The binder covers a mostly polar surface on a peptidase C39 domain-containing protein from a marine sediment metagenome. This surface is formed by an arginine-rich stretch near the N-terminus, the start of a nearby helix, and a loop bearing two aromatic residues.

Target sequence: MRLRQQRHVQSCGLACVAMITNQSYNTVLQDYEDLGDGPIYWEWWDERKTWSLNYGTTTMNLYNMLAYYGVQSNKRSLSYKGRDCLPDLSILTTCLRQEDWNGRKRTFWHWVVCEKERRTTKIYDPWYGMQTLNNIRPVESYMRIHT

The starting design is a helical minibinder of 78 residues: GKEELRKIAKKMKDEMLEIGKELAKAAGRPEEVPGFKKTLEKDFKIILNFPLSIEQAVPTFLNILEEDLEDLEKKVSQ

It meets the target through its second helix, its third helix and the loop between them. All structures and binding outcomes here are computed by a model, and none has been measured. Each candidate is made from, and compared with, the best design so far, called the parent sequence.

## Candidate 1

What happens when the binder takes Asn49 to Asp, Leu52 to Met and Glu67 to Phe?

The candidate ranks lower. In the parent sequence, Glu67 on the third helix forms salt bridges with target Arg4 and Arg7, rests against Ser24 and hydrogen-bonds to the backbone of Tyr25. Binder Leu52 only grazes target Trp127, and Asn49 has no lasting contact. The candidate cannot be placed reliably on the target. Losing the acid is a plausible cause, though the edits are not separated.

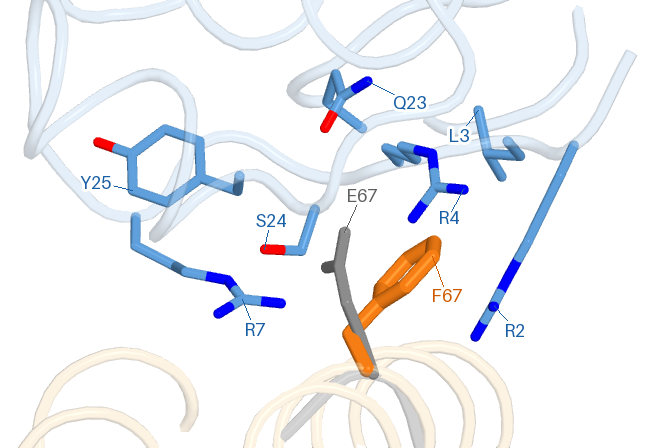
Glu67 to Phe is overlaid on the parent's pose, with the old side chain gray, the new one orange, and target residues including Arg4, Arg7 and Tyr25 blue. Each close-up shows one of several predicted models, with close polar atoms joined by dashes; the text goes by what most predictions agree on, which may be fewer bonds.

## Candidate 2

How do Leu52 to His, Glu67 to Leu and Lys74 to Glu fare together?

Predicted binding is reduced, and the binding geometry is uncertain. Leu52 in the binder's loop and Lys74 on its third helix only brush target Trp127 and Gln23, respectively. Suspicion again falls on binder position 67, where leucine cannot form salt bridges.

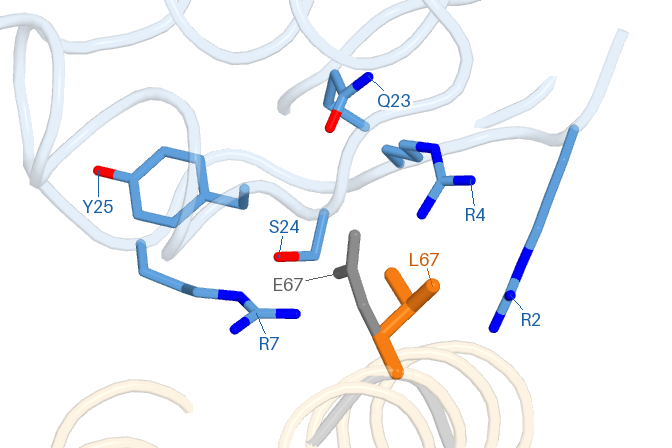
Glu67 to Leu is overlaid on the parent's pose beside target Arg4, Arg7 and Ser24.

## Candidate 3

What follows from Asp43 to Glu, Lys45 to Ile and Asp71 to Asn?

These edits are predicted to impair binding. On the binder's second helix, Asp43 pairs with target Arg7, while Lys45 has no steady partner. On the third, Asp71 hydrogen-bonds to target Ser24. Lengthening one acid or neutralizing the other could disturb these contacts, but no dependable pose is available to check either idea.

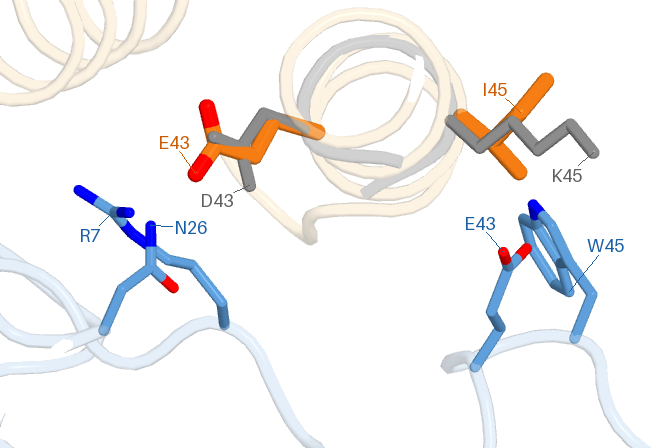
Asp43 to Glu and Lys45 to Ile are overlaid on the parent's pose near target Arg7 and Asn26.

## Candidate 4

Where does a candidate with Asn49 to Lys, Ser53 to Pro and Glu67 to Asp rank?

It ranks higher and becomes the parent sequence, carrying all three edits forward. Although shorter than glutamate, Asp67 keeps the contacts with target Arg4, Arg7, Ser24 and Tyr25, and binder Asp71 now also packs against Ser24. Binder positions 49 and 53 make no steady target contact before or after.

The shorter acid may fit more snugly, or proline may stiffen the loop. The contacts change too little to settle this, and no single edit can take the credit.

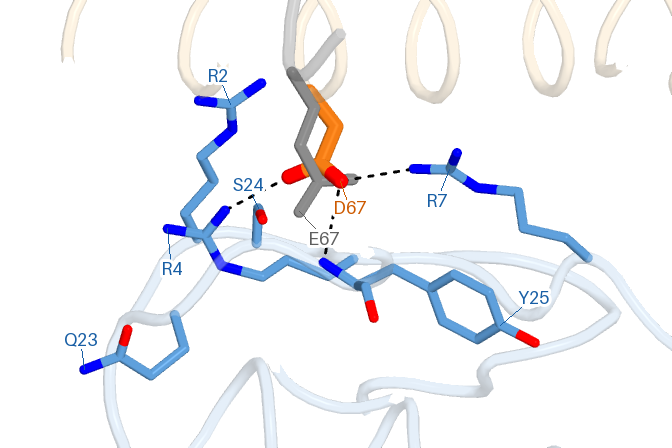
Glu67 to Asp is shown with target Arg4, Arg7, Ser24 and Tyr25.

## Candidate 5

What does Lys10 to Glu do on the binder's first helix?

Predicted binding is essentially unchanged, and the edit is not kept. Neither side chain has a lasting contact with the target, which probably explains why reversing the charge matters so little.

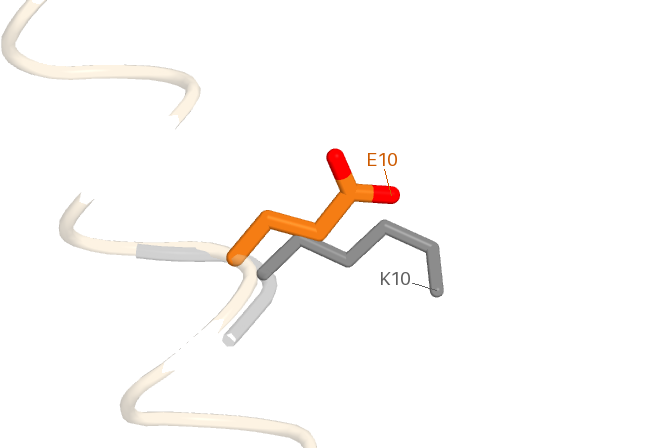
Lys10 to Glu is shown with no target residue close enough to draw.

## Candidate 6

How does Glu66 to Val, on the third helix, affect the design?

The candidate ranks far lower and has no well-defined placement. Glu66 hydrogen-bonds to target Arg2 through its own backbone, which valine also has, so that contact alone does not explain the drop. Valine branches close to the backbone and may destabilize the helix. It also removes a negative charge near an arginine.

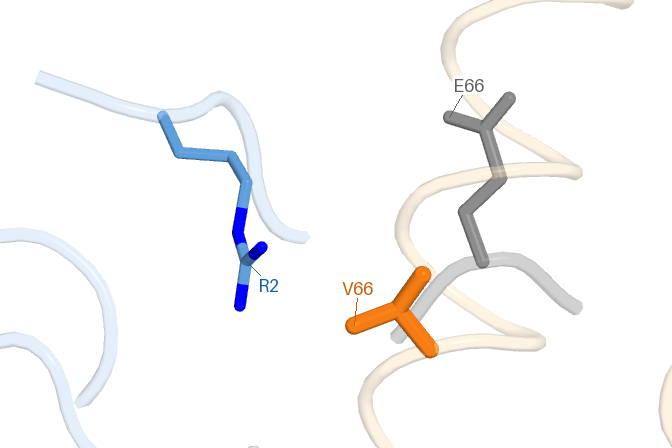
Glu66 to Val is shown beside target Arg2.

## Candidate 7

What is the combined effect of Phe50 to Leu, Gln56 to Asp and Ile64 to Leu?

Predicted binding is greatly reduced. Phe50, in the binder's loop, lies against target Arg7 and Trp127. On the third helix, Ile64 also touches Arg7, and Gln56 just reaches target Tyr128. An aromatic ring offers arginine and tryptophan a flat face that leucine lacks, so its loss may matter, but simultaneous edits and an unresolved pose leave the cause open.

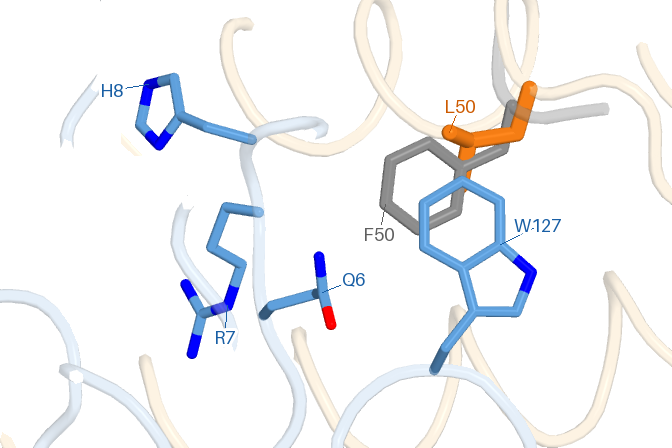
Phe50 to Leu is overlaid on the parent's pose among target Gln6, Arg7, His8 and Trp127.

## Candidate 8

What comes of Asn63 to Asp on the third helix?

This edit is predicted to impair binding severely. Asn63 packs against target Leu3 and hydrogen-bonds to its backbone and to Gln5. Aspartate has nearly the same shape but lacks the amide's hydrogen-bond donor. The new contacts cannot be assigned, but a reasonable inference is that this site needs that donor and tolerates a charge poorly.

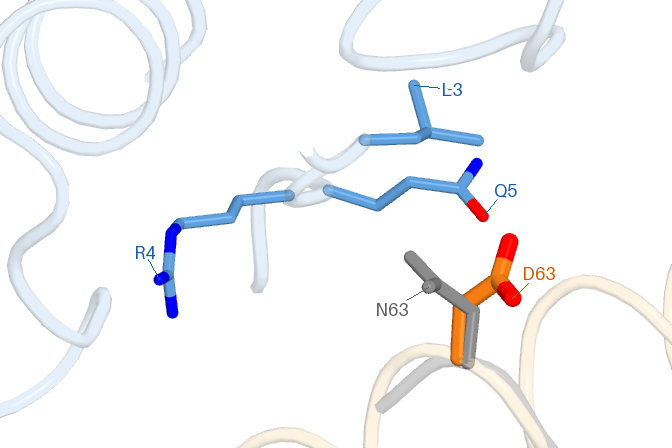
Asn63 to Asp is overlaid on the parent's pose next to target Leu3, Arg4 and Gln5.

## Candidate 9

How does Asn63 to His compare with the parent sequence?

It ranks lower, though the drop is smaller than with aspartate. Histidine can donate a hydrogen bond, yet its bulkier ring may not reproduce asparagine's fit against target Leu3 and Gln5. The pose is too uncertain to confirm this.

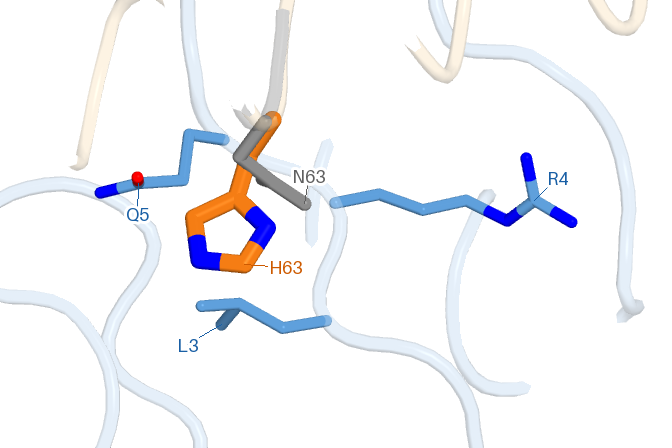
Asn63 to His is shown with target Leu3, Arg4 and Gln5.

## Candidate 10

What does Glu70 to Met do farther along the third helix?

Predicted binding falls sharply, and no clear binding arrangement emerges. Glu70 forms salt bridges with target Arg2 and Arg4. Methionine has similar reach but no charge, so losing those pairings is the likely cost.

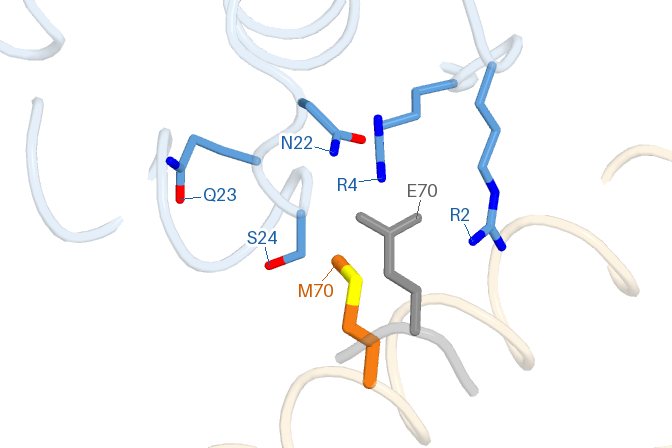
Glu70 to Met is shown near target Arg2, Arg4 and Asn22.

## Candidate 11

How does the design respond to Asp43 to Glu, Asp67 to Trp and Asp71 to Leu?

It ranks far lower, with no trustworthy pose. In the parent sequence, Asp43 pairs with target Arg7, Asp67 with Arg4 and Arg7, and Asp71 hydrogen-bonds to target Ser24. Replacing two of these acids with larger hydrophobic residues probably leaves polar target groups without partners, although each edit's share is unknown.

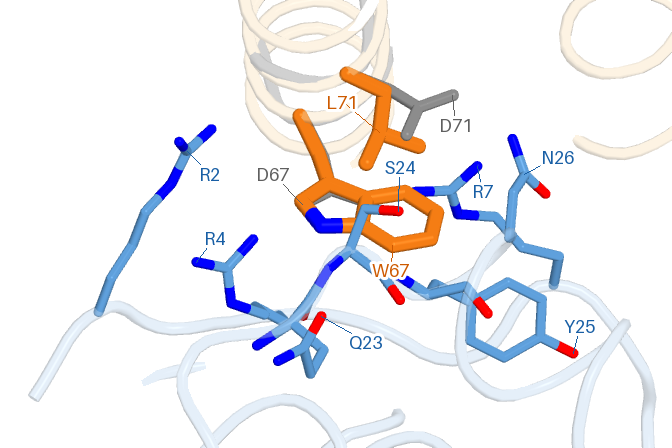
Asp67 to Trp and Asp71 to Leu are overlaid on the parent's pose by target Arg4, Arg7 and Ser24.

## Candidate 12

What happens with Ile54 to Pro at the start of the third helix?

Predicted binding is much reduced, and the binder's placement becomes unclear. Contacts do not explain this, since Ile54 has no steady target partner. A second proline directly after Pro53 may distort the turn into the helix, or the binder may need isoleucine for its own packing.

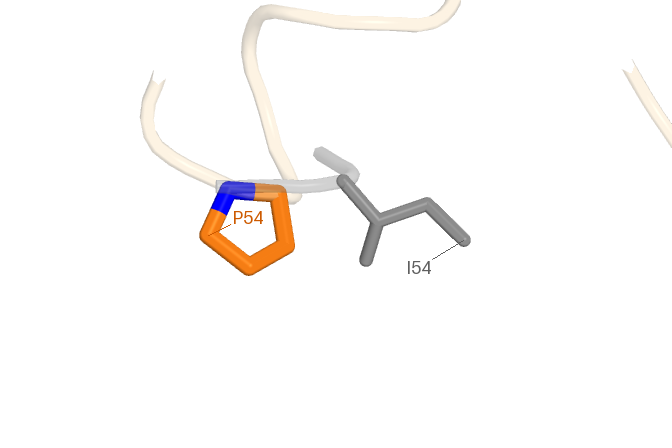
Ile54 to Pro is overlaid on the parent's pose, with no target residue near enough to draw.

## Candidate 13

Where does Glu70 to Leu rank?

It ranks far below the parent sequence and yields no reliable complex. Leucine, like methionine, suits a helix well, so the missing salt bridges to target Arg2 and Arg4 are a likelier cause than a damaged helix.

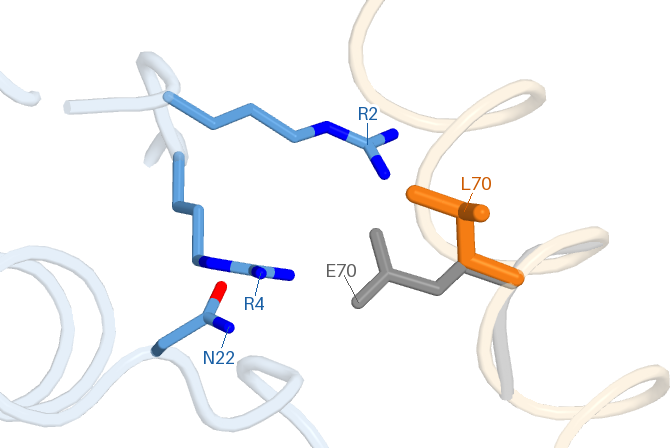
Glu70 to Leu is overlaid on the parent's pose beside target Arg2, Arg4 and Asn22.

## Candidate 14

What is the effect of Glu70 to Gln?

The edit is predicted to impair binding strongly, again leaving the geometry unsettled. Glutamine keeps glutamate's size and can form hydrogen bonds, but cannot form salt bridges with target Arg2 and Arg4. Together with methionine and leucine, it points to negative charge as the property that matters here.

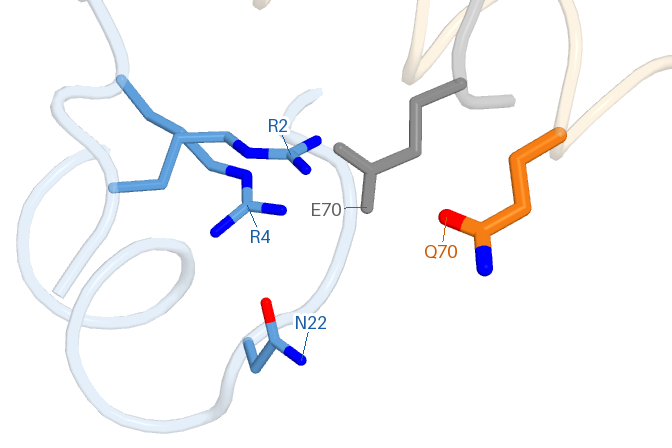
Glu70 to Gln is shown with target Arg2, Arg4 and Asn22.

## Candidate 15

How does Asp67 to Ile fare by itself?

The candidate ranks far lower. Its pose is uncertain, but an isoleucine side chain can supply neither the salt bridges to target Arg4 and Arg7 nor the hydrogen bond to the Tyr25 backbone. This isolated edit supports what the combinations containing phenylalanine, leucine and tryptophan suggest: binder position 67 favors an acid.

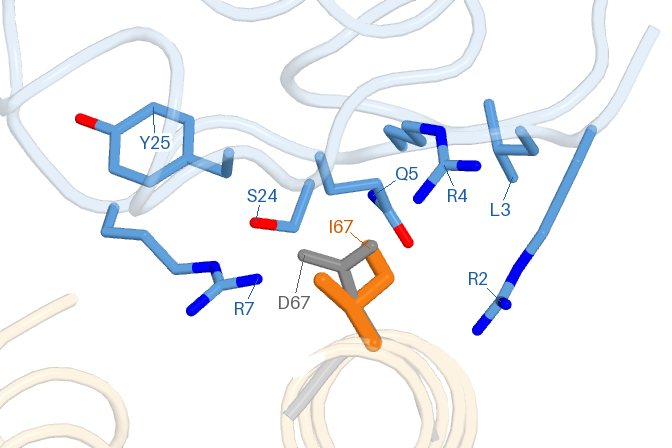
Asp67 to Ile is overlaid on the parent's pose among target Arg4, Arg7, Ser24 and Tyr25.

## Candidate 16

What does Ile64 to Trp do on the third helix?

Predicted binding is greatly improved, and the edit is kept. Where isoleucine touches only target Arg7, tryptophan lies across Gln5, Gln6 and Arg7 and hydrogen-bonds to the Gln6 backbone. Its broad ring with a polar NH group plausibly suits a loop that offers both packing surface and exposed backbone.

Neighboring contacts shift too. Binder Phe50 gains packing against target His8, and Pro51 against target Val9. Binder Asn63 trades its earlier hydrogen bond with target Gln5 for one to that residue's backbone, while binder Ile46 loses contact with Arg7.

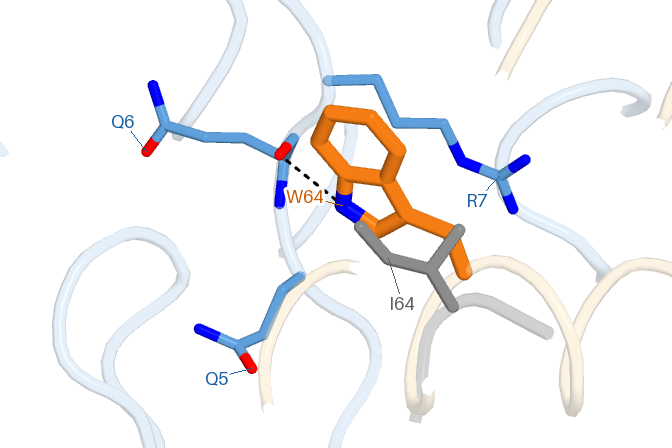
Ile64 to Trp is shown against target Gln5, Gln6 and Arg7.

## The resulting design

The best design overall is candidate 16: GKEELRKIAKKMKDEMLEIGKELAKAAGRPEEVPGFKKTLEKDFKIILKFPLPIEQAVPTFLNWLEDDLEDLEKKVSQ

It carries Asn49 to Lys, Ser53 to Pro, Ile64 to Trp and Glu67 to Asp. It ranks far higher than the start, and its interface is predicted with confidence.

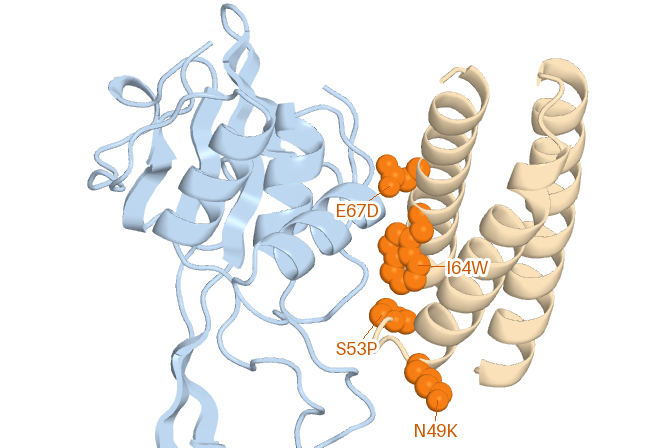
The whole final complex shows the target in pale blue and the binder in pale orange, with side chains that differ from the start as orange spheres.

## What this target wants

The predictions favor acids facing the target's arginines: binder Asp67 against Arg4 and Arg7, and binder Glu70 against Arg2 and Arg4. Along the same helix, they favor a small neutral amide at position 63, tryptophan at 64, and glutamate over valine at 66. Single edits support each of these positions.

The modelled interface also uses binder Phe50, Pro51 and Leu52 as a nonpolar patch against target Trp127, binder Asp43 and Asp68 as further partners for Arg7, and binder Asp71 against Ser24. Their individual contributions are less certain, because none is edited alone.

The predictions disfavor hydrophobic residues at binder position 67, neutral ones at 70, aspartate or histidine at 63, and proline at 54 next to Pro53. Even on this arginine-rich surface, they favor negative charge where it can meet an arginine, and a well-fitting hydrogen-bond donor where positions 63 and 64 meet the target's backbone.